# Minibinder design against Ten1

The target is CST complex subunit Ten1 from leotiomyceta.

Target sequence: MNEFSNNGPAPSRFVFLSELPSLPAATKVRFLGCVVGYDTLNGRLLLEHAYPKNKQPAPRASVDINLILETTPSSTLEKGRWLNIIGYIQNTHGHSRRLKARLACSTDPVVSVQAILLWDAGPLRLADYEATLQGQSQLRKQLELDCK

Starting binder sequence: SSAFEQYAEAVEKGDTKRALEVLLKLKDNPDAMKKFMKKVKKRKELLIALLNIEEQNPELSEYIDYYV

Computed backbone of the complex, before any changes:
């Protein structure tokens, strides 16, 4: 039972949206975000999760939902909805071509994610979610520091 | 009944405790887990329930995310 055992290092799974920029492209991630925009022309959601509270500007991710559009109810994409995302970190070549990147004043430096699954977070206890994930993140960081 | 049928029934009844019990037995049997996940992934409501259980039980992540 090792169909995927040779696919390289195990990526971080549960992360804060704010941690996405620190992850390599192709990392498989699961994170929570609130819909703050939806580009219907390109099939991209703009998600935000303002945690840590003192981080400015509030962390954002641009999420490509084109692969899952047929199975995604439009009501789950409404502004203000909290969504769970499973997907892969994309390089900066998503829908921003290199030539458009030279006009960088029109392009926000947000992390791009290719979504493979999206679902409404339901009755979300945001503070509990943040506390639990913060604890797991701190433990993982401590284990990494102790590993030599 | 099969592990899939037991899991599906538990999810339909809202019996999260029973659903978790089925998942915990499967992690010790990789072949059964593989067959189980193939069936669960075809039914979104069952997959979402499983991912929500994983959120409460993060030790399952390596098994679940590997197949998702």
């Amino acid at each position: 039972m090792n169909e995927f055992s040779n696919n390289g290092p195990a990526p971080s799974r549960f992360v804060f949206l704010s941690e996405l920029p620190s992850l390599p492209a192709a990392t498989k991630v699961r994170f929570l975000g609130c819909v703050v925009g939806y580009d219907t022309l390109n099939g991209r959601l703009l998600l935000e999760h303002a945690y840590p509270k003192n981080k400015q500007p509030a962390p954002r991710a641009s999420v490509d939902i084109n692969l899952i559009l047929e199975t995604t109810p439009s009501s789950t994409l409404e502004k203000g909805r909290w969504l769970n995302i499973i997907g892969y970190i994309q390089n900066t070549h998503g829908h921003s071509r290199r030539l458009k990147a030279r006009l960088a004043c029109s392009t926000d430096p947000v992390v791009s994610v290719q979504a493979i699954l999206l679902w409404d977070a339901g009755p979300l206890r945001l503070a509990d979610y943040e506390a639990t994930l913060q604890g797991q993140s701190q433990l993982r960081k401590q284990l990494e520091l102790d590993c030599k | 009944s099969s592990a899939f049928e037991q899991y599906a029934e538990a999810v339909e009844k809202g019996d999260t405790k029973r659903a978790l019990e089925v998942l915990l037995k499967l992690k010790d049997n990789p072949d059964a887990m593989k067959k189980f996940m193939k069936k669960v992934k075809k039914r979104k409501e069952l997959l979402i329930a499983l991912l929500n259980i994983e959120e409460q039980n993060p030790e399952l992540s390596e098994y679940i995310d590997y197949y998702v």

Every structure and every effect on binding described here comes from computational prediction, and none is measured.

1. With L46N, I48S and D65E in place, the binder is predicted to underperform the starting design, which remains the current lead. Binder I48 rests against target W119, while L46 and D65 make no steady contact. The variant cannot be placed reliably on Ten1. Serine may offer the tryptophan ring too little nonpolar surface, but the three swaps cannot be separated.

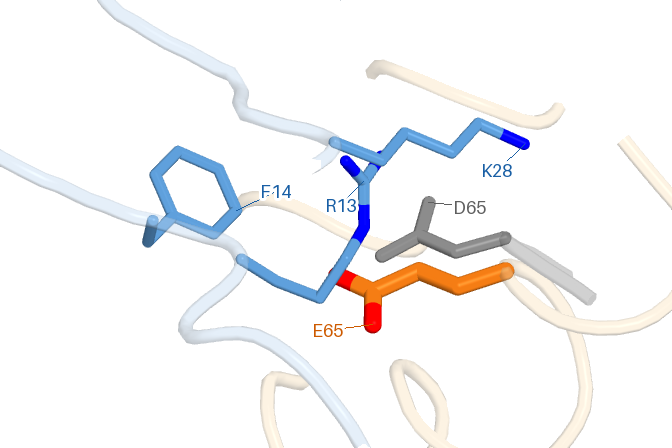
D65E overlaid on the earlier pose near target R13, F14 and K28, with the old side chain gray, the new one orange and target residues blue. These views use one predicted model apiece and draw its polar contacts as dashes; the discussion ignores those that don't recur across predictions.

2. The predicted effect of E54L on binding is negative. Binder E54, on helix 4, forms a salt bridge with target R30. Leucine has no charge to pair with the arginine, which probably explains why the variant finds no clear binding position.

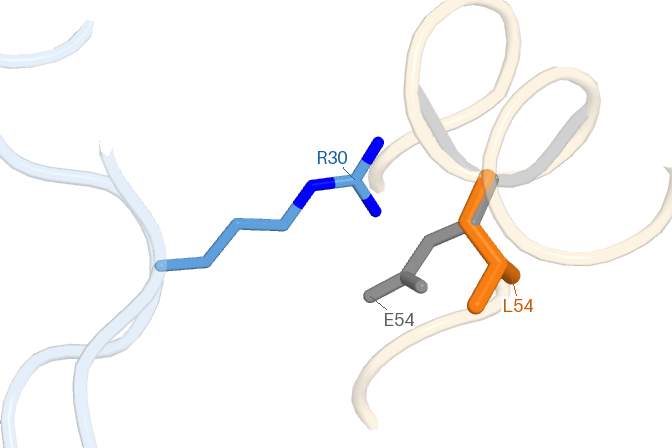
E54L overlaid on the earlier pose, beside target R30.

3. E55I, D65E and Y66N together seem to hurt modelled binding. Of the original residues, only E55 engages the target, lying against F14 and Y129 and forming another salt bridge with R30. Isoleucine cannot keep that bridge, though the variant's placement is too uncertain to show which swap matters.

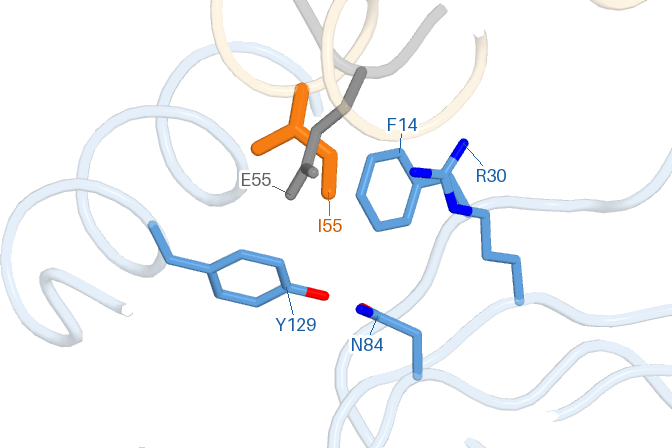
E55I with target F14, R30, N84 and Y129.

4. With D31S, E54N and E55R in place, the binder is expected to underperform the current lead. Binder D31, on helix 3, has no steady contact, but both glutamates pair with target R30. No dependable pose emerges, plausibly because the swaps remove both acids and bring a positive charge near that arginine.

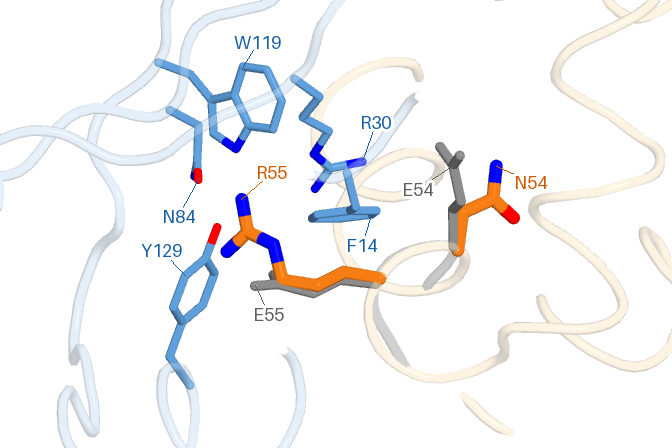
E55R and E54N overlaid on the earlier pose, with target F14, R30, N84, W119 and Y129.

5. The computed effect of L51D on binding is negative. Binder L51 nestles against target I86 and W119, and its backbone hydrogen-bonds to target R30. With aspartate, the binding mode becomes unclear. Burying a short, charged side chain against these hydrophobic residues is likely to be costly.

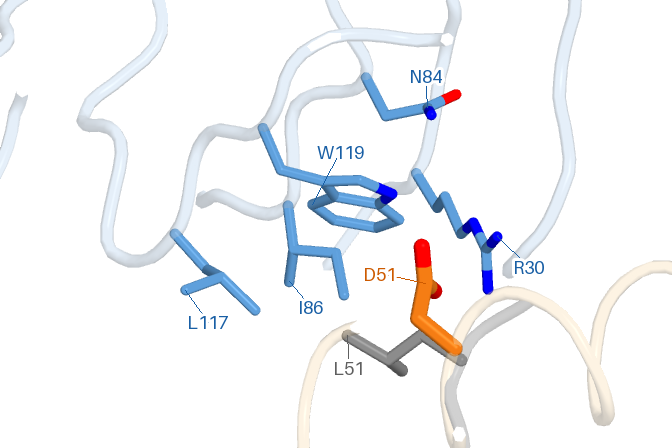
L51D overlaid on the earlier pose, with target R30, N84, I86, L117 and W119.

6. K44V appears to weaken predicted binding. Binder K44, on helix 4, hydrogen-bonds to the backbone of target T71, in a loop. Valine lacks both the reach and the amino group of lysine, and it is less suited to a helix. Either drawback could explain why the variant has no settled position.

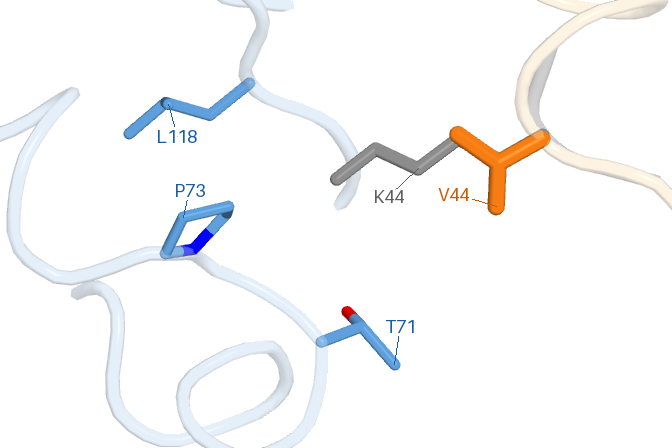
K44V overlaid on the earlier pose, with target T71, P73 and L118.

7. With L51W, E54W and D65E in place, the binder falls behind the current lead in the prediction. The tryptophans replace the leucine that meets target I86 and W119 and a glutamate that pairs with target R30. Crowding and lost charge are both plausible causes, but the modelled complex is too doubtful to tell.

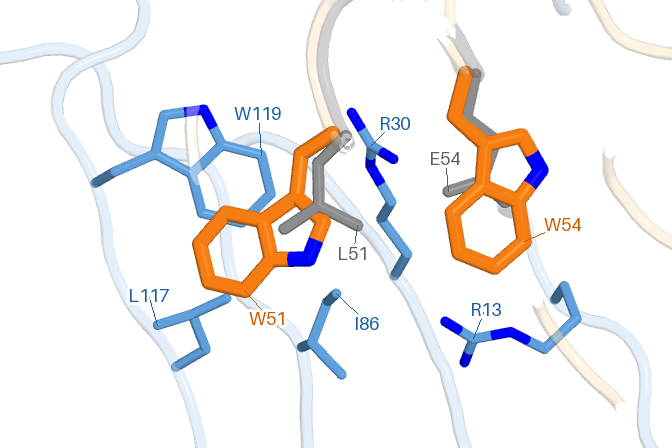
L51W and E54W overlaid on the earlier pose, with target R13, R30, I86, L117 and W119.

8. The effect of E55Y on predicted binding is negative. The swap gives up a salt bridge with target R30 and offers a ring where the glutamate meets target F14 and Y129. That might suit these aromatic neighbours, yet no trustworthy pose results. One possibility is that the tyrosine hydroxyl is poorly accommodated.

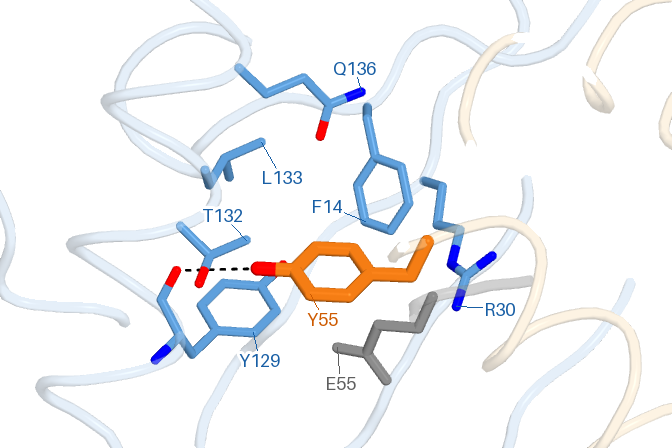
E55Y with target F14, R30, Y129, T132, L133 and Q136.

9. L51H seems to hurt computed binding. Histidine is flatter and more polar than the leucine that sits against target I86 and W119, and the variant docks without any certainty. Like the aspartate swap, this suggests that the patch prefers a nonpolar partner.

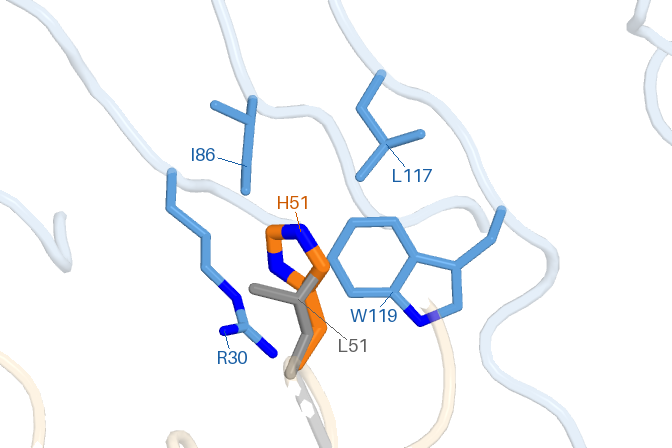
L51H overlaid on the earlier pose, with target R30, I86, L117 and W119.

10. With L51Q, E54R and P58T in place, the binder is predicted to trail the current lead. Glutamine puts a polar group by target I86 and W119, and arginine reverses a charge facing target R30. Binder P58, on helix 5, only grazes target Q136, so the first two swaps are likelier causes, although the new contacts cannot be trusted.

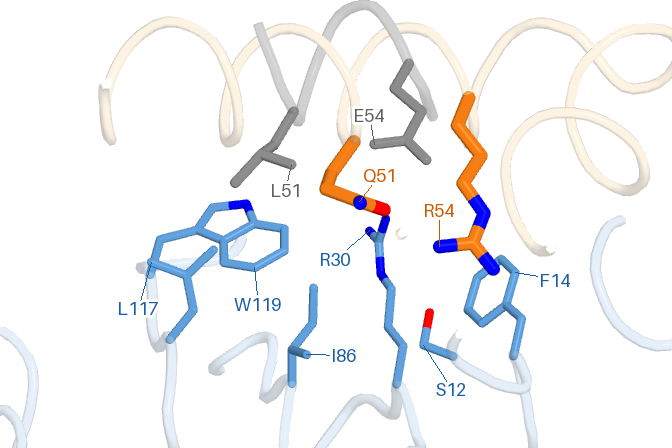
L51Q and E54R with target S12, F14, R30, I86, L117 and W119.

11. The predicted effect of E55F on binding is strongly positive, and this variant becomes the current lead. Binder F55 loses the salt bridge with target R30 but keeps the contacts with F14 and Y129, extends to T132 and L133, and makes a backbone hydrogen bond to target Q136. Binder E54 now also leans on target F14. The ring apparently fills a largely hydrophobic site that glutamate only partly uses. Since tyrosine loses at this position, the site seems to want a ring without a hydroxyl.

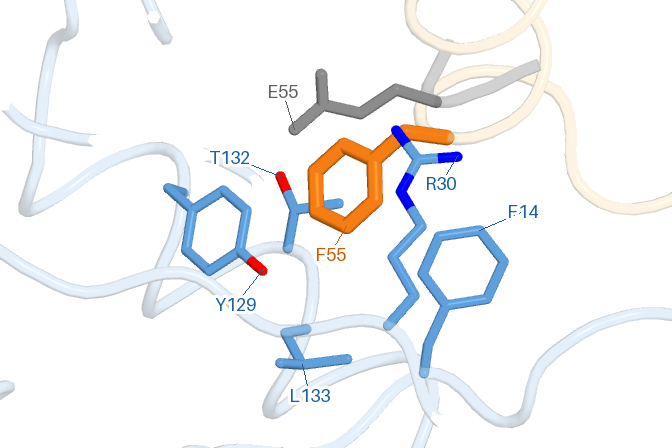
E55F with target F14, R30, Y129, T132 and L133.

12. I48K looks very damaging to predicted binding. Lysine still lies against target W119, but binder N52 loses its hydrogen bond to that residue, and binder L51 and V68 lose contact with target I86 and I116, respectively. New contacts from binder D65 to target P11 and S12 do not compensate. A long, charged side chain here may unsettle the way helix 4 sits.

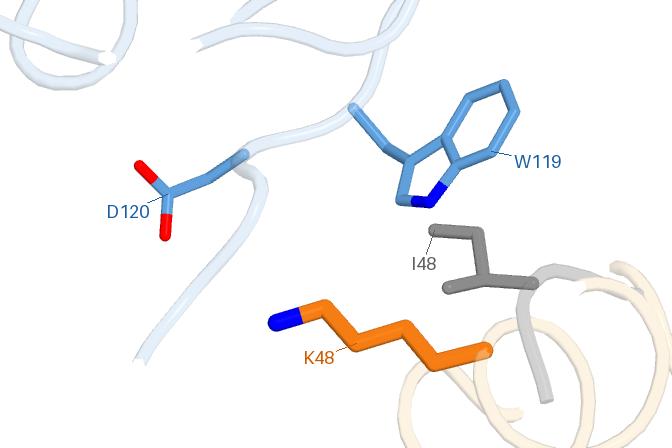
I48K with target W119 and D120.

13. With Y7T, I48T and Y66P in place, the binder is predicted to outperform the current lead, and all three swaps carry forward alongside E55F. Binder T48 keeps the contact with target W119, P66 only brushes the target P9 that tyrosine rested on, and position 7, on helix 1, has no steady contact either way. Binder K44 gains a hydrogen bond to the backbone of target L118, binder D65 meets target P11, and binder V68 leaves target I116. The gain may reflect a better seating of the binder, but no single swap can be credited.

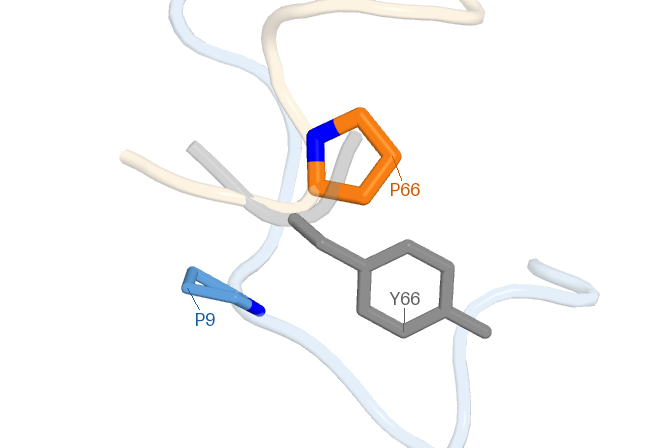
Y66P beside target P9.

14. The combined effect of K34R, Q56K and S61N on modelled binding is negative. Binder position 34 still has no steady contact, position 56 shifts its faint touch from target T132 to Q136, and N61 skims target P11 and S12 as well as F14. Binder D65 gains hydrogen bonds to target S12 and K28, and binder V68 reaches target L117. These contacts do not explain the decline.

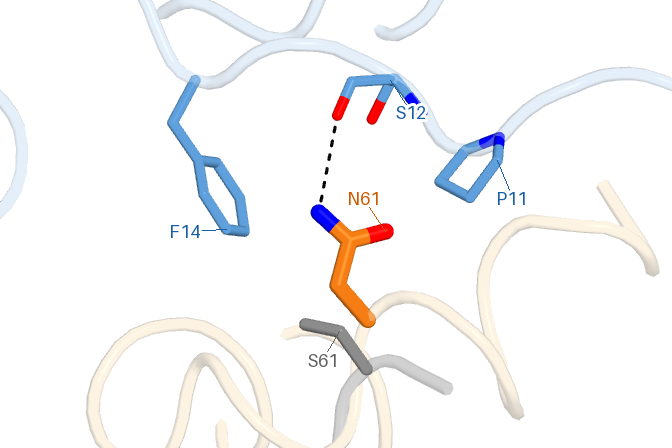
S61N with target P11, S12 and F14.

15. N52Y, F55S and P66M together seem to hurt computed binding badly. Serine removes the ring that meets target F14, Y129, T132 and L133, while tyrosine replaces the asparagine that hydrogen-bonds to target W119. Binder P66 has little contact to lose. The variant has no convincing pose, and either helix 4 swap could account for that.

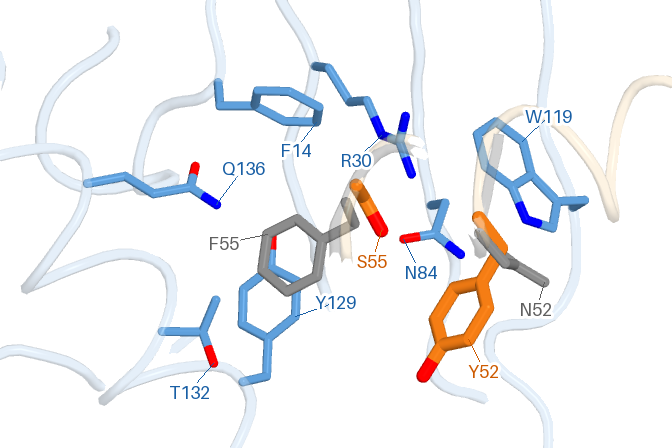
F55S and N52Y overlaid on the earlier pose, with target F14, R30, N84, W119, Y129, T132 and Q136.

16. With L51Q, E54F and P66I in place, the binder is expected to fall far short of the current lead. The swaps remove the leucine against target I86 and W119, the acid paired with target R30, and the proline near target P9. The complex becomes ill-defined even with binder F55 present, suggesting that this ring cannot hold the interface alone.

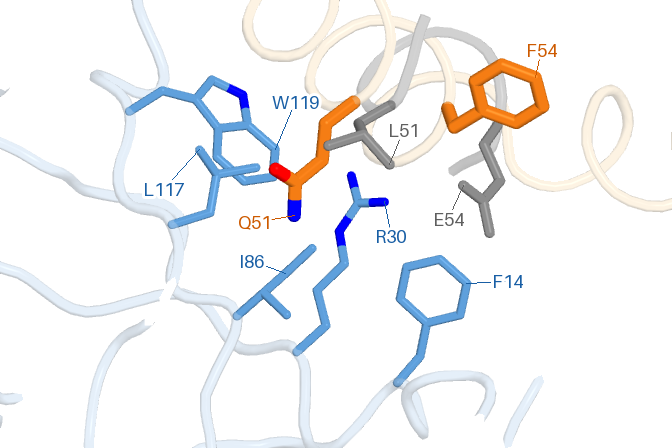
L51Q and E54F overlaid on the earlier pose, with target F14, R30, I86, L117 and W119.

17. The predicted effect of K41R on binding is about neutral, and the swap is not kept. Binder position 41 lies on helix 3, where neither side chain makes lasting contact with Ten1. Exchanging one positive residue for another there would be expected to change little.

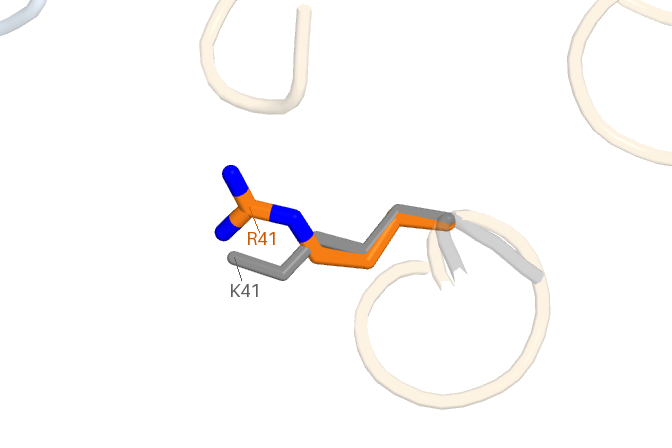
K41R, with no target residue close enough to draw.

18. E54T appears to hurt modelled binding. Binder E54 rests on target F14 and forms the salt bridge with R30, whereas the short, uncharged threonine scarcely reaches the arginine. Binder D65 and E62 form new salt bridges with target R30 and R140, respectively. D65 also leaves target P11 and takes over from binder V68 in hydrogen-bonding to target K28. The rearrangement apparently cannot make up for the glutamate.

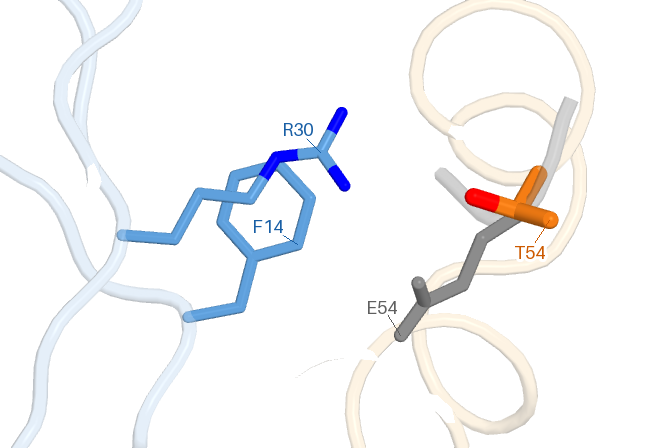
E54T with target F14 and R30.

19. With K44I, F55I and S61V in place, the binder is predicted to underperform the current lead by a wide margin. Binder K44 hydrogen-bonds to the backbone of target T71 and L118 and lies along L117, while binder S61 only glances off target F14. Isoleucine can supply neither those side-chain hydrogen bonds at 44 nor a broad ring at 55. Both losses may contribute, but the variant's placement is unresolved.

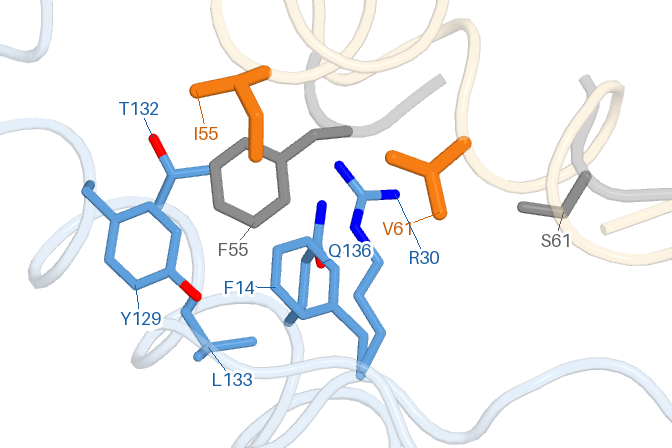
F55I and S61V with target F14, R30, Y129, T132, L133 and Q136.

The best design overall is the lead from trial 13, carrying Y7T, I48T, E55F and Y66P. It is predicted to bind far better than the starting design, and its interface is modelled with confidence.

Final binder sequence: SSAFEQTAEAVEKGDTKRALEVLLKLKDNPDAMKKFMKKVKKRKELLTALLNIEFQNPELSEYIDPYV

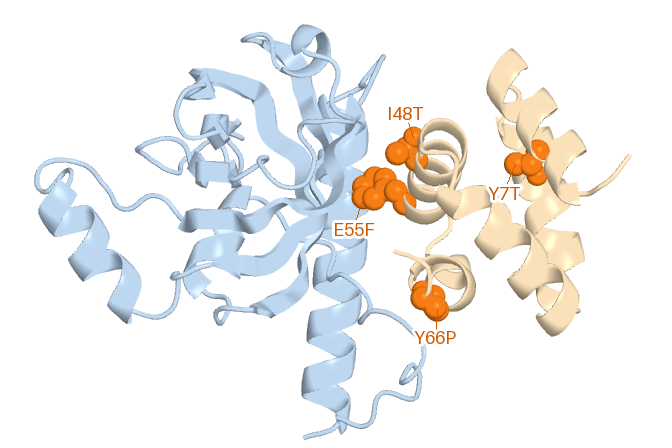
The whole final complex, with the target pale blue, the binder pale orange and the side chains that differ from the start as orange spheres.

Against Ten1, the predictions favor an interface carried by binder helix 4. The clearest preference is for phenylalanine at 55, facing target F14, Y129, T132 and L133. Around it, they favor leucine at 51 against target I86 and W119, glutamate at 54 to pair with target R30, and lysine at 44 to reach the backbone of target T71 and L118. Target W119 also takes a compact threonine or isoleucine at 48 and a hydrogen bond from asparagine at 52, although position 52 is never varied alone. Binder D65 adds contact with target P11, and binder V68 with target K28 and I86.

The predictions argue against aspartate or histidine at 51, loss of the acid at 54, valine at 44 and especially lysine at 48. At 55, even tyrosine is no substitute for phenylalanine, and isoleucine, serine and arginine appear only in losing combinations. Extra contacts from helix 5 and the binder's tail turn up in several losing variants, so they are a poor reason to give up any of the helix 4 interactions.